The starting design was a nanobody modelled against a HIT domain-containing protein, sitting so that its CDR loops and one face of its framework both met the target. All the structures described here were computed rather than measured, as was every gain, loss or lack of change in affinity.

Target sequence: MTDKKCPYCEFDEFDIIDKNDFGAILPEQNPLSKGHSVIIPLRHISSFFDVTEKERKSLSTLLELARNELKLRHHPEGFHIAFNDGHVFDGEENSHFHIHIIPRYKDQPLKLDKRWGIVTDNE

Starting nanobody: QVQLQESGGGLVQPGGSLRLSCAASGSISSLYNMGWYRQPPGKQREWVATIYRSGSTEYADSVKGRFAISRDNAKNTVYLQMNDLKPEDTAVYYCNATRRGKHSWGQGTQVTVSS

The two are predicted to dock like this:
Amino acid sequence: MTDKKCPYCEFDEFDIIDKNDFGAILPEQNPLSKGHSVIIPLRHISSFFDVTEKERKSLSTLLELARNELKLRHHPEGFHIAFNDGHVFDGEENSHFHIHIIPRYKDQPLKLDKRWGIVTDNE
Amino acid sequence: QVQLQESGGGLVQPGGSLRLSCAASGSISSLYNMGWYRQPPGKQREWVATIYRSGSTEYADSVKGRFAISRDNAKNTVYLQMNDLKPEDTAVYYCNATRRGKHSWGQGTQVTVSS
């Protein structure tokens, strides 16, 4: 790997919610809502479209498990599930691919921003 | 598949303490995230606390600072130390073990906090 430390390549530094042979569910360090989590491939890849078929199936399974766990723990109304592919905001940094799952709660509206690929043009 | 048995519940006055134990039938050391959930009367089961395989802990907001989860892997046992108990803590408490998205549950132990 490079000299830059990828926050997801050494996930001993994270509380692991769950993992399988090809991916993991980790808590988001700067959560937008209670229970905001990320799903990652264990291999450092920068695009969803570079995952193998086994990795894609693993990520899908983990996403389902993350959703079920969050429903059990927090009883959200629903979820924003999103990922960025490629250099959406920054032209620097390795970008270990990660899928966000962001629980939504009835009385806690979320104002999404450019990080999640949803942009409102107010100007 | 792990079997779980809770103990340590009972009747306690507000402000009191209880320590719940959860004995596991198999090794829980590096394989399982362990946790406690509770079901108050007439309400849904709610998450209380988790201790991850790493040893890190996480708590529901309603119990932070009052409850402490710990594990003793040599004894295959998980504990929930409950301090400064309040009537709102009255519930059936369930031990939980999770691996690869599969949840194993104990049968529950009743905690009643009443003056």
């Amino acid at each position: 790997m490079t000299d830059k430390k990828c926050p997801y390549c050494e996930f001993d530094e994270f509380d692991i919610i769950d993992k399988n042979d090809f991916g993991a569910i980790l808590p988001e360090q700067n959560p937008l809502s209670k229970g905001h989590s990320v799903i990652i491939p264990l291999r450092h890849i920068s695009s969803f479209f570079d995952v193998t078929e086994k990795e894609r199936k693993s990520l899908s399974t983990l996403l389902e498990l993350a959703r079920n766990e969050l429903k059990l723990r927090h009883h959200p109304e629903g979820f924003h599930i999103a990922f960025n592919d490629g250099h959406v905001f920054d032209g620097e940094e390795n970008s270990h691919f990660h899928i966000h799952i962001i629980p939504r709660y009835k009385d806690q509206p979320l104002k999404l921003d450019k990080r999640w690929g949803i942009v409102t043009d107010n100007e | 598949q792990v079997q779980l048995q809770e103990s340590g519940g009972g009747l306690v006055q507000p402000g009191g303490s209880l320590r719940l134990s959860c004995a596991a039938s198999g090794s829980i050391s590096s394989l399982y995230n362990m946790g406690w959930y509770r079901q108050p009367p007439g309400k849904q089961r709610e998450w209380v606390a988790t201790i991850y395989r790493s040893g890190s802990t996480e708590y529901a907001d309603s119990v932070k600072g009052r409850f402490a989860i710990s594990r003793d892997n040599a004894k295959n046992t998980v504990y929930l130390q409950m301090n400064d108990l309040k009537p709102e803590d009255t519930a059936v408490y369930y031990c939980n073990a999770t691996r690869r998205g599969k949840h194993s549950w104990g049968q529950g132990t009743q905690v009643t906090v009443s003056s």

Residues are numbered sequentially along each chain, not by an antibody scheme. The CDRs lay along the target's loop and strand from D15 to D21. Nanobody N33 hydrogen-bonded to the backbone of target I16 and I17, while the backbone of CDR3 engaged target D18. Framework residues Y37, W47 and W105 rested against the target helix around L72 and R73, and nanobody T50, Y52 and E58 converged on that arginine. Each design below was made from the best one so far, its parent, and compared with it.

## Design 1: Y32L

Y32L replaced a CDR1 tyrosine that had no stable contact with the target. The mutation was expected to enhance affinity greatly, and this design became the parent. The leucine settled against target I16, D18 and K19. Elsewhere, nanobody Y37 gained a hydrogen bond to target E69, nanobody Y52 lost its bond to target R73, and nanobody R100 came close to the like charge of target K19. Leucine probably fitted the nonpolar parts of this patch in a way the larger, rigid ring could not.

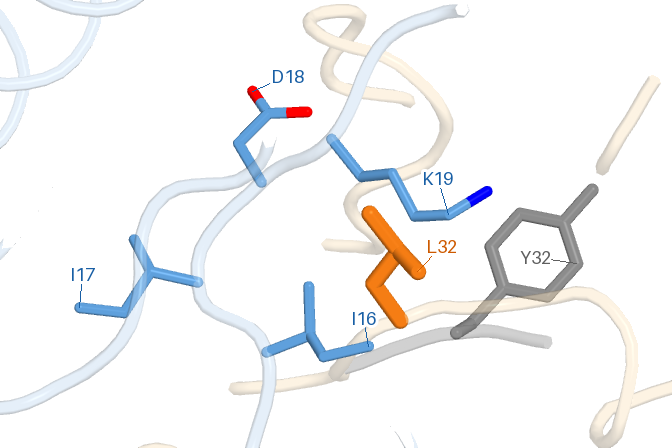
Y32L beside target I16, D18 and K19, with the old binder laid onto the new pose, the old side chain gray, the new one orange and target residues blue. Dashes in these pictures mark polar contacts in a single prediction; the discussion ignores those that don't recur across predictions.

## Design 2: G101S/H103F

G101S/H103F altered CDR3, where the glycine backbone hydrogen-bonded to target D18 and the histidine only grazed target E69. A large reduction in affinity was expected, so the parent was kept. The serine preserved the backbone bond, and the phenylalanine lay against target E69. Covering a carboxylate with a nonpolar ring may have been costly, as may losing glycine's flexibility, but the two effects could not be separated.

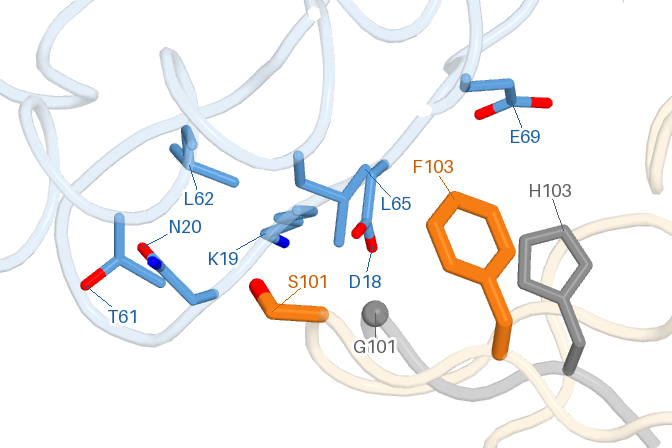
G101S/H103F with target D18, N20, L65 and E69.

## Design 3: L32F

L32F put a ring in place of the leucine that touched target I16, D18 and K19. This was expected to reduce affinity sharply, and the leucine stayed. The phenylalanine found no lasting contact, and the nanobody shifted. It gained contacts around the target helix, but its N33 lost the bond to the target I16 backbone and its Y52 came away from target D15 and I16. Since phenylalanine behaved like the original tyrosine, the difficulty seemed to be the ring rather than the hydroxyl.

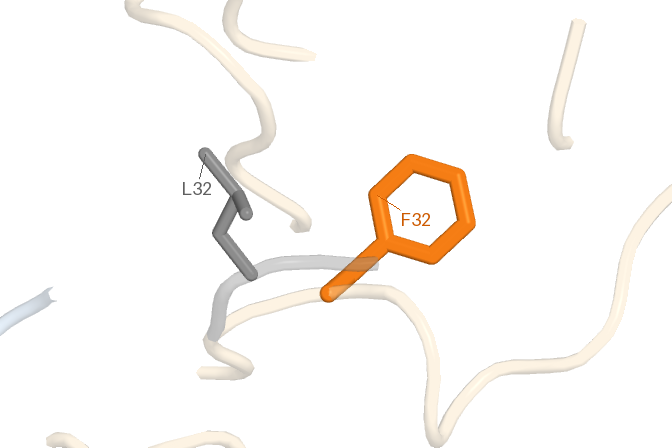
L32F, with the old binder laid onto the new pose and no target residue near enough to draw.

## Design 4: L32M/N33D

L32M/N33D changed that same leucine and the neighboring asparagine, which bonded to the backbone of target I16 and I17. The pair was expected to reduce affinity greatly and was dropped. The nanobody could not be placed reliably, leaving no new contacts to interpret. Aspartate lacks asparagine's side-chain hydrogen-bond donor and brings negative charge to an acidic stretch, which could explain the loss, though methionine may have contributed.

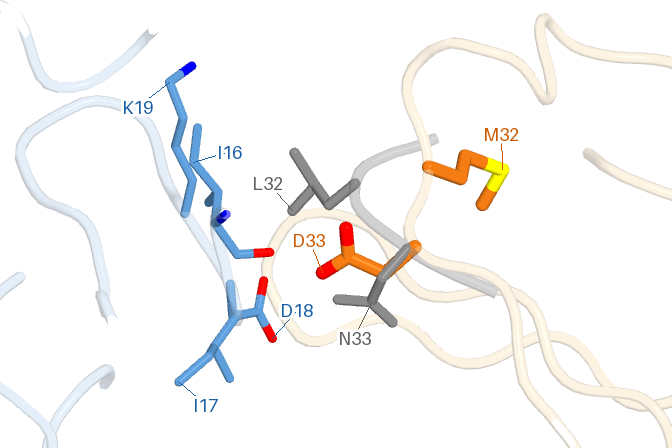
L32M/N33D laid onto the parent's pose, with target I16, I17, D18 and K19.

## Design 5: R100Q/G101E

R100Q/G101E replaced an arginine that formed a salt bridge with target D21 but sat near target K19, and the glycine whose backbone bonded to target D18. Together the mutations were expected to enhance affinity, and both were carried forward.

The glutamine hydrogen-bonded to target D21 and touched target N20. The glutamate kept the backbone bond, added a hydrogen bond to target N20 and reached target L65, while nanobody T98 came against target D18. Relief of charge repulsion and the added side-chain contacts were both plausible reasons, and neither was tested alone.

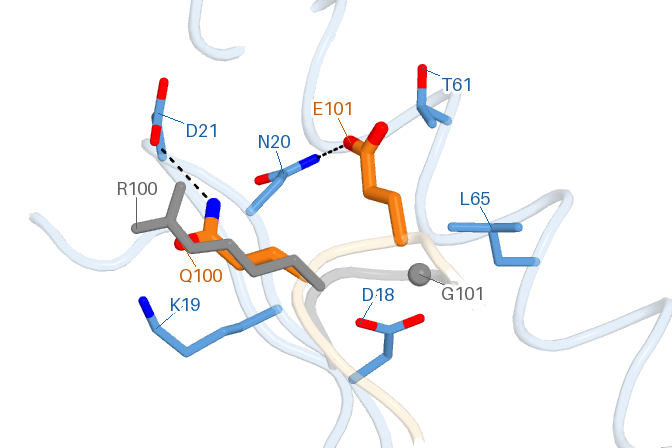
R100Q/G101E with target D18, K19, N20, D21 and L65.

## Design 6: N33Y/S54N

N33Y/S54N exchanged the asparagine holding the backbone of target I16 and I17, along with a CDR2 serine hydrogen-bonded to target D15. Expected affinity fell steeply, and the parent stood. No dependable pose emerged. A tyrosine could hardly reproduce the short reach of an amide to the target's main chain, so I suspected position 33, without being able to clear S54N.

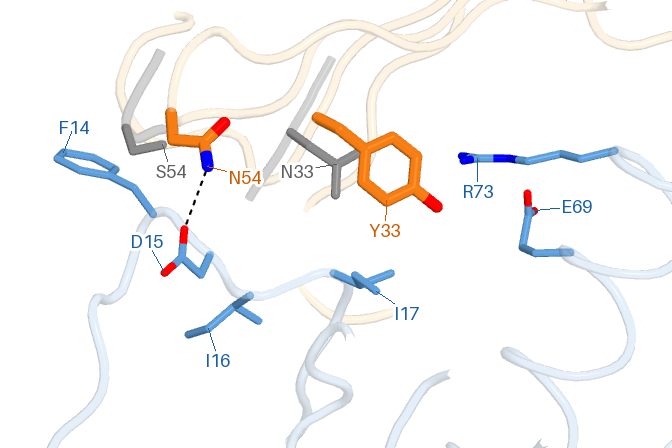
N33Y/S54N with target F14, D15, I16 and I17.

## Design 7: T50V/Y52H

In CDR2, T50V/Y52H replaced the threonine bonded to target R73 and the tyrosine lying across target D15, I16 and I17. These mutations were expected to reduce affinity substantially and were not kept. The nanobody's position became uncertain. Valine has threonine's shape without its hydroxyl, and histidine offers a smaller, more polar ring, so either could have weakened CDR2's hold between the target's loop and helix.

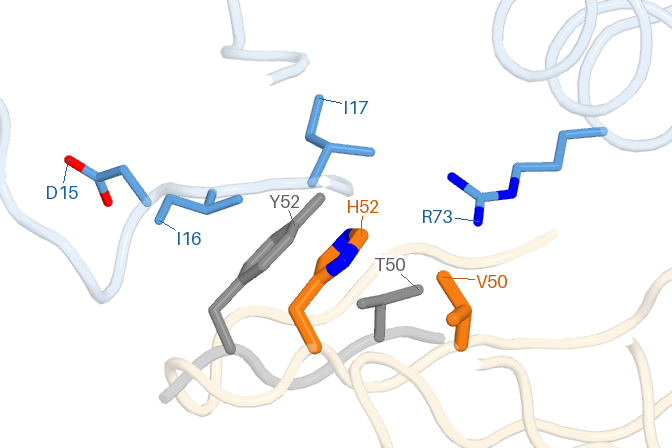
T50V/Y52H with target D15, I16, I17 and R73.

## Design 8: S54P/T98N

S54P/T98N changed the serine bonded to target D15 and a CDR3 threonine resting against target D18. The combination was expected to enhance affinity, making this the new parent.

The proline sat against target F14 and D15, and the asparagine hydrogen-bonded to target D18 and the backbone of target I17. Nanobody Y52 recovered its bond to target R73, while nanobody W47 left target H74. The amide probably turned a simple touch into specific bonding along the strand, and proline may have added nonpolar contact or stiffened CDR2.

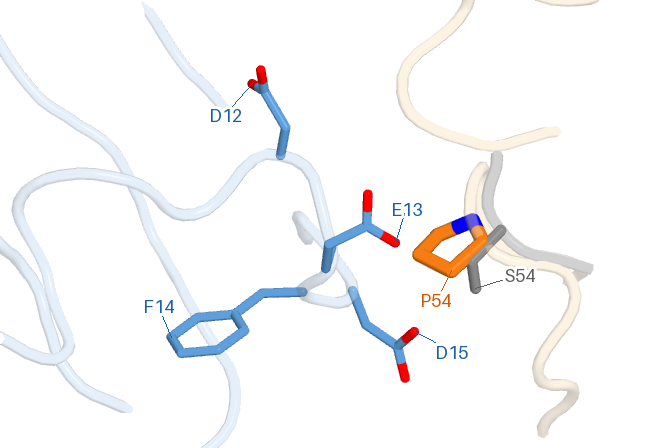
S54P with target D12, E13, F14 and D15.

## Design 9: P54S/N98R

P54S/N98R restored serine where proline touched target F14 and D15, and replaced the asparagine bonded to target I17 and D18. The expected result was a large reduction in affinity, which left the parent in place.

The serine bonded to target D15 again. The arginine kept the bond to the target I17 backbone and formed salt bridges with target D18 and E69, although nanobody Y52 lost its bond to target R73. These contacts did not readily explain so large a loss. Confining a long, charged side chain and stripping away its water may have cost more than the salt bridges returned.

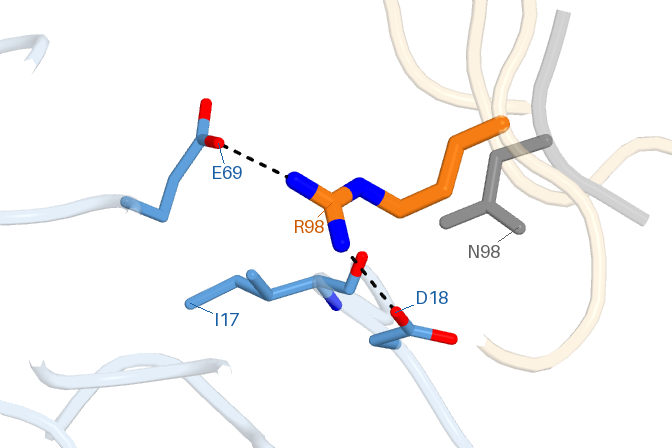
N98R with target I17, D18 and E69.

## Design 10: P54S/S56T

P54S/S56T removed the proline beside target F14 and D15 and added a methyl group to a serine bonded to target D15. Affinity was expected to stay about the same, and the parent was retained. Both new residues hydrogen-bonded to target D15, while nanobody Y52 lost contact with target I16 and nanobody Q100 lost its bond to target D21. Unless threonine was compensating, proline mattered little, which pointed tentatively to position 98 in designs 8 and 9.

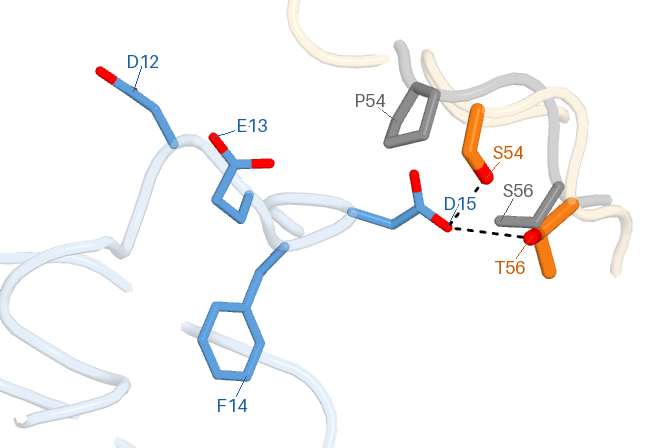
P54S/S56T with target D12, E13, F14 and D15.

## Design 11: T50W

T50W put tryptophan in place of the threonine hydrogen-bonded to target R73. It was expected to reduce affinity and was set aside. The indole lay against target I17 and R73, and nanobody W47 regained contact with target H74, but neither position 50 nor Y52 of the nanobody still hydrogen-bonded to the arginine. The extra contact apparently did not make up for those polar partners.

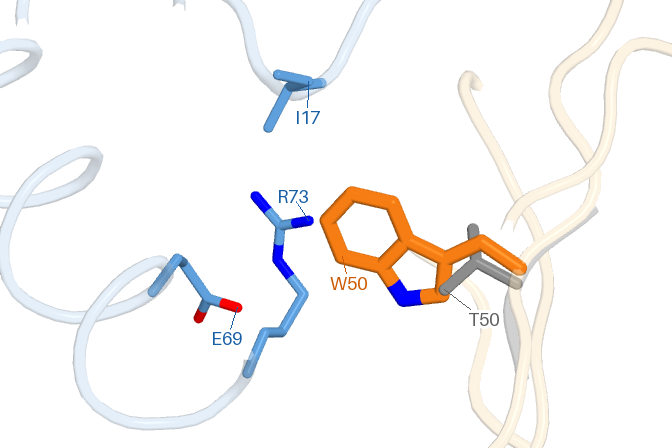
T50W with target I17, E69 and R73.

## Design 12: Y52L/E101Y

Y52L/E101Y involved both CDR2 and CDR3. The tyrosine had covered target D15 to I17 and bonded to target R73, and the glutamate had bonded along target D18 to N20 and touched target L65. The changes were expected to reduce affinity severely, and neither was adopted. With no trustworthy pose, the cause stayed open. Leucine could not supply tyrosine's hydroxyl, and a ring at position 101 may have fitted poorly between the target's strand and helix.

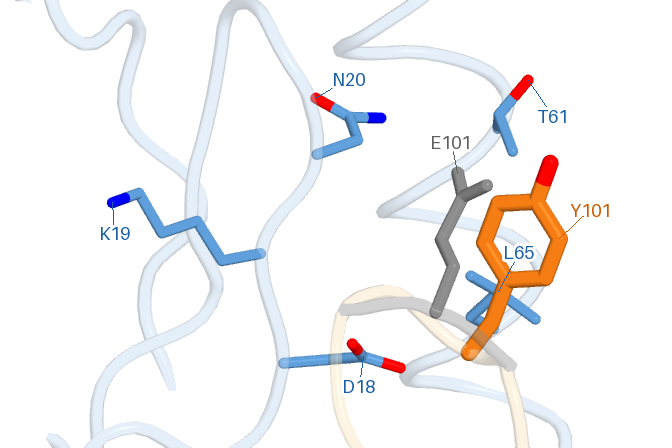
E101Y laid onto the parent's pose, with target D18, K19, N20 and L65.

## Design 13: L32A

L32A trimmed the leucine that rested on target I16, D18 and K19 to a methyl group. Affinity was expected to be much reduced, so the parent was unchanged. The alanine only brushed target D18, and the pose moved. The framework gained contact with the target helix, but nanobody N33 and Y52 lost their hold on target I16, and nanobody P54 left target F14. Taken with the aromatic variants, this suggested that position 32 needed a medium-sized aliphatic side chain to seat the surrounding loops.

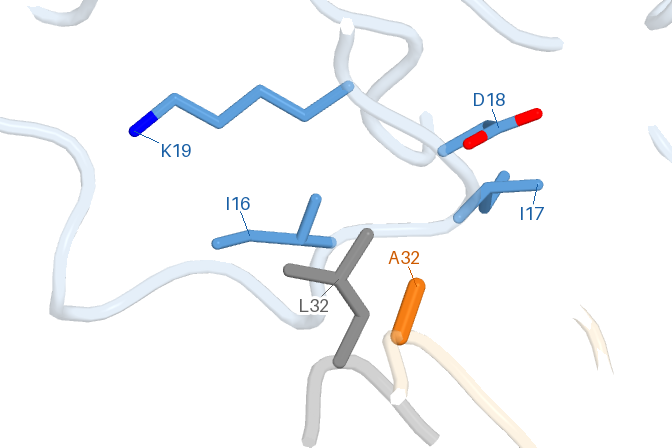
L32A with target I16, I17, D18 and K19.

## Design 14: S56R/E101H

S56R/E101H replaced the serine bonded to target D15 and the glutamate spanning target D18 to N20 and L65. A strong reduction in affinity was expected, and the design went no further. The arginine merely skimmed target D15 and P27, forming no salt bridge. The histidine kept the backbone bond to target D18 and the contact with target L65, but lost the bonds to target K19 and N20. Lost hydrogen bonding at either site, or both, was the likely cause.

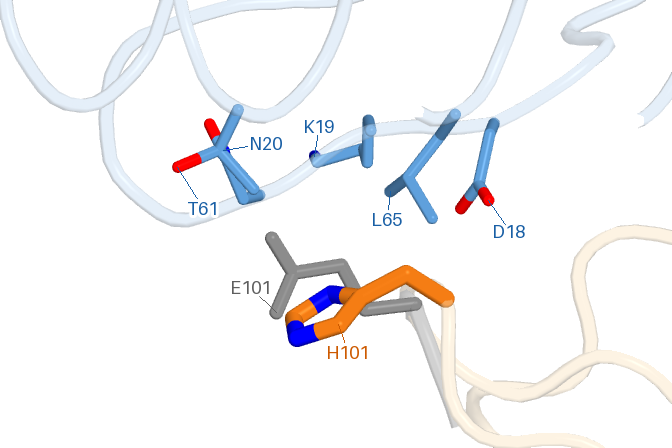
E101H with target D18, K19, N20 and L65.

## Design 15: S56G/E101P

S56G/E101P changed the same serine, partner to target D15, and the same glutamate, whose backbone bonded to target D18 and K19. This pair was expected to reduce affinity greatly and was discarded. The complex could not be modelled with confidence. Proline has no backbone NH and restricts the chain, so it may have disrupted pairing with the target strand, while glycine removed the hydroxyl at position 56.

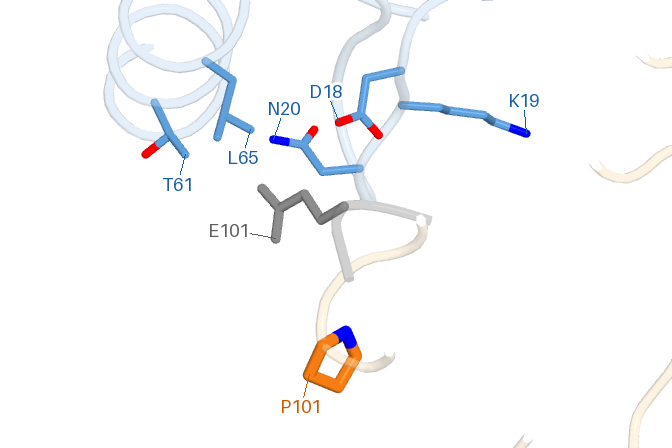
E101P laid onto the parent's pose, with target D18, K19, N20 and L65.

## Design 16: L32F/Y52N

L32F/Y52N exchanged the leucine against target I16, D18 and K19 and the tyrosine linking target D15 to I17 with target R73. Expected affinity dropped far below the parent's, and the mutations were not kept. No reliable placement was found. L32F alone had already brought a large predicted loss, so the separate cost of removing the ring at position 52 could not be judged.

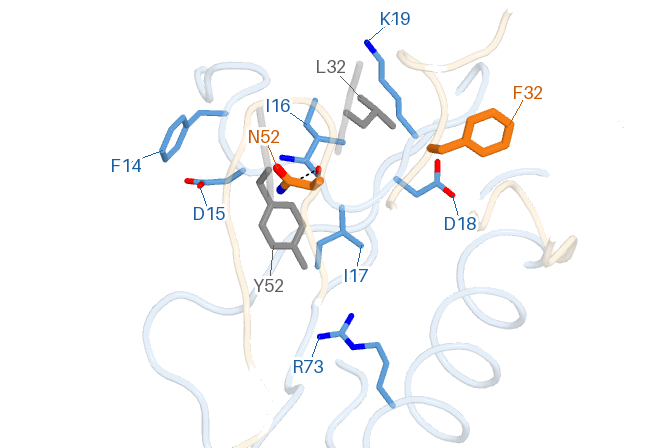
L32F/Y52N with target D15, I16, I17, D18, K19 and R73.

## Design 17: Y52W/P54R

Y52W/P54R enlarged the tyrosine touching target D15 to I17 and R73, and replaced the proline against target F14 and D15. The two were expected to reduce affinity, and the parent remained.

The tryptophan touched target D15, I17 and R73, but lacked tyrosine's hydrogen bond and its contact with target I16. The new arginine formed a salt bridge with target E13 and bonded to its backbone, and nanobody R53 reached the backbone of target D12. Meanwhile nanobody N33 and N98 lost their bonds to the backbone of target I16 and I17, respectively. Gains at the rim seemed not to repay losses at the center.

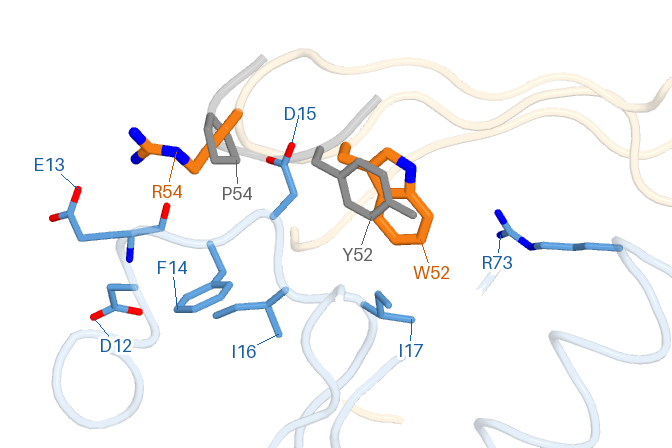
Y52W/P54R with target D12 to I17 and R73.

## Design 18: L32F/S56I

L32F/S56I altered the leucine on target I16, D18 and K19 and the serine bonded to target D15. It was expected to reduce affinity by a wide margin and was left behind. The pose was too uncertain to read. Phenylalanine could have accounted for the loss by itself, although isoleucine also took a polar partner away from the target's aspartate.

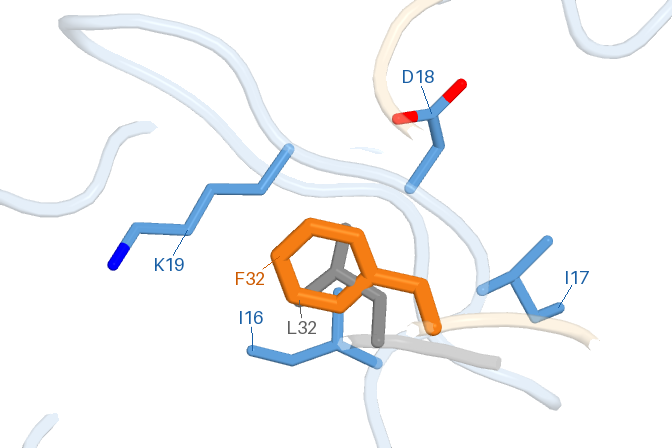
L32F with target I16, I17, D18 and K19.

## Design 19: L32I/N98Y

L32I/N98Y swapped the leucine against target I16, D18 and K19 for its isomer and replaced the asparagine bonded to target I17 and D18. Greatly reduced affinity was expected, and the parent was kept. Isoleucine touched the same target residues as leucine. The tyrosine lay against target D18 and bonded to target E69, giving up the asparagine's bonds to the strand, while nanobody P54 and Q100 lost contact with target F14 and K19, respectively. N98Y was the likelier cause, though it was not isolated.

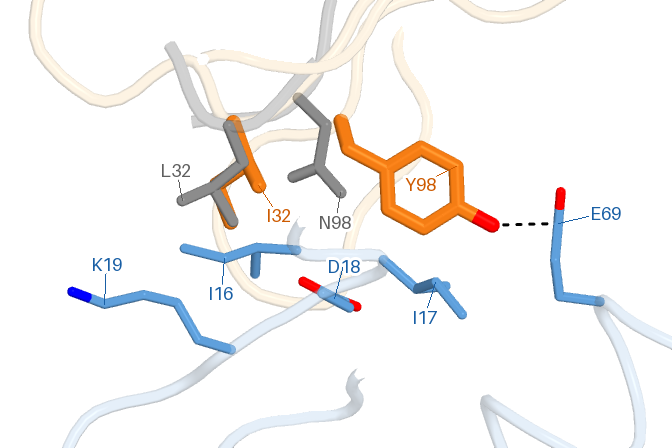
L32I/N98Y with target I16, I17, D18, K19 and E69.

## The final design

The best design overall was design 8, carrying Y32L/S54P/T98N/R100Q/G101E. Together these mutations were expected to enhance affinity greatly over the start, and the interface was predicted with confidence.

Final nanobody: QVQLQESGGGLVQPGGSLRLSCAASGSISSLLNMGWYRQPPGKQREWVATIYRPGSTEYADSVKGRFAISRDNAKNTVYLQMNDLKPEDTAVYYCNANRQEKHSWGQGTQVTVSS

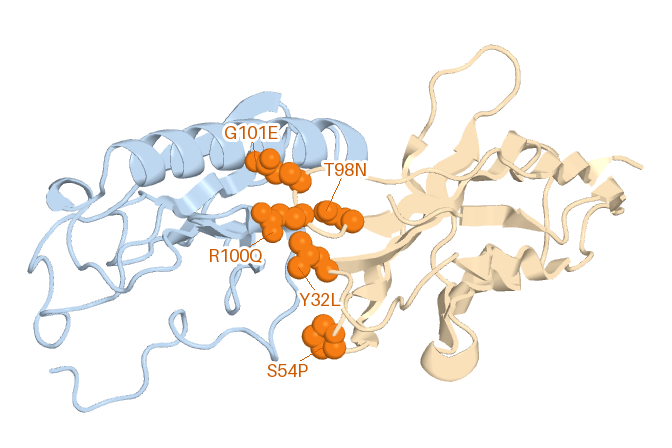
The whole final complex, with the target pale blue, the nanobody pale orange and side chains that differ from the start shown as orange spheres.

## What this target wanted

The predictions favored a binder that followed the target closely from D15 to D21. The clearest preference was for leucine at nanobody position 32, where alanine seemed too small and aromatic rings ill-fitting. Evidence from paired mutations favored short amides at positions 33 and 98 to bond to the target backbone, and glutamine with glutamate at 100 and 101 to continue along the strand.

In CDR2, the favored arrangement had T50 and Y52 hydrogen-bonding to target R73 beside the salt bridge from nanobody E58, with the tyrosine ring covering target D15 to I17. A small hydroxyl side chain at 56 suited target D15, and position 54 appeared to accept proline or serine. Framework Y37 and W47 met the target helix and framework D61 paired with target K34, though none was varied.

The predictions disfavored designs that exchanged central hydrogen bonds for bulk or put proline into the CDR3 segment paired with the strand. Although the site was acidic, every design that introduced an arginine had lower expected affinity, even when new salt bridges formed. Close fit and hydrogen bonds along the target strand appeared to count for more than added positive charge.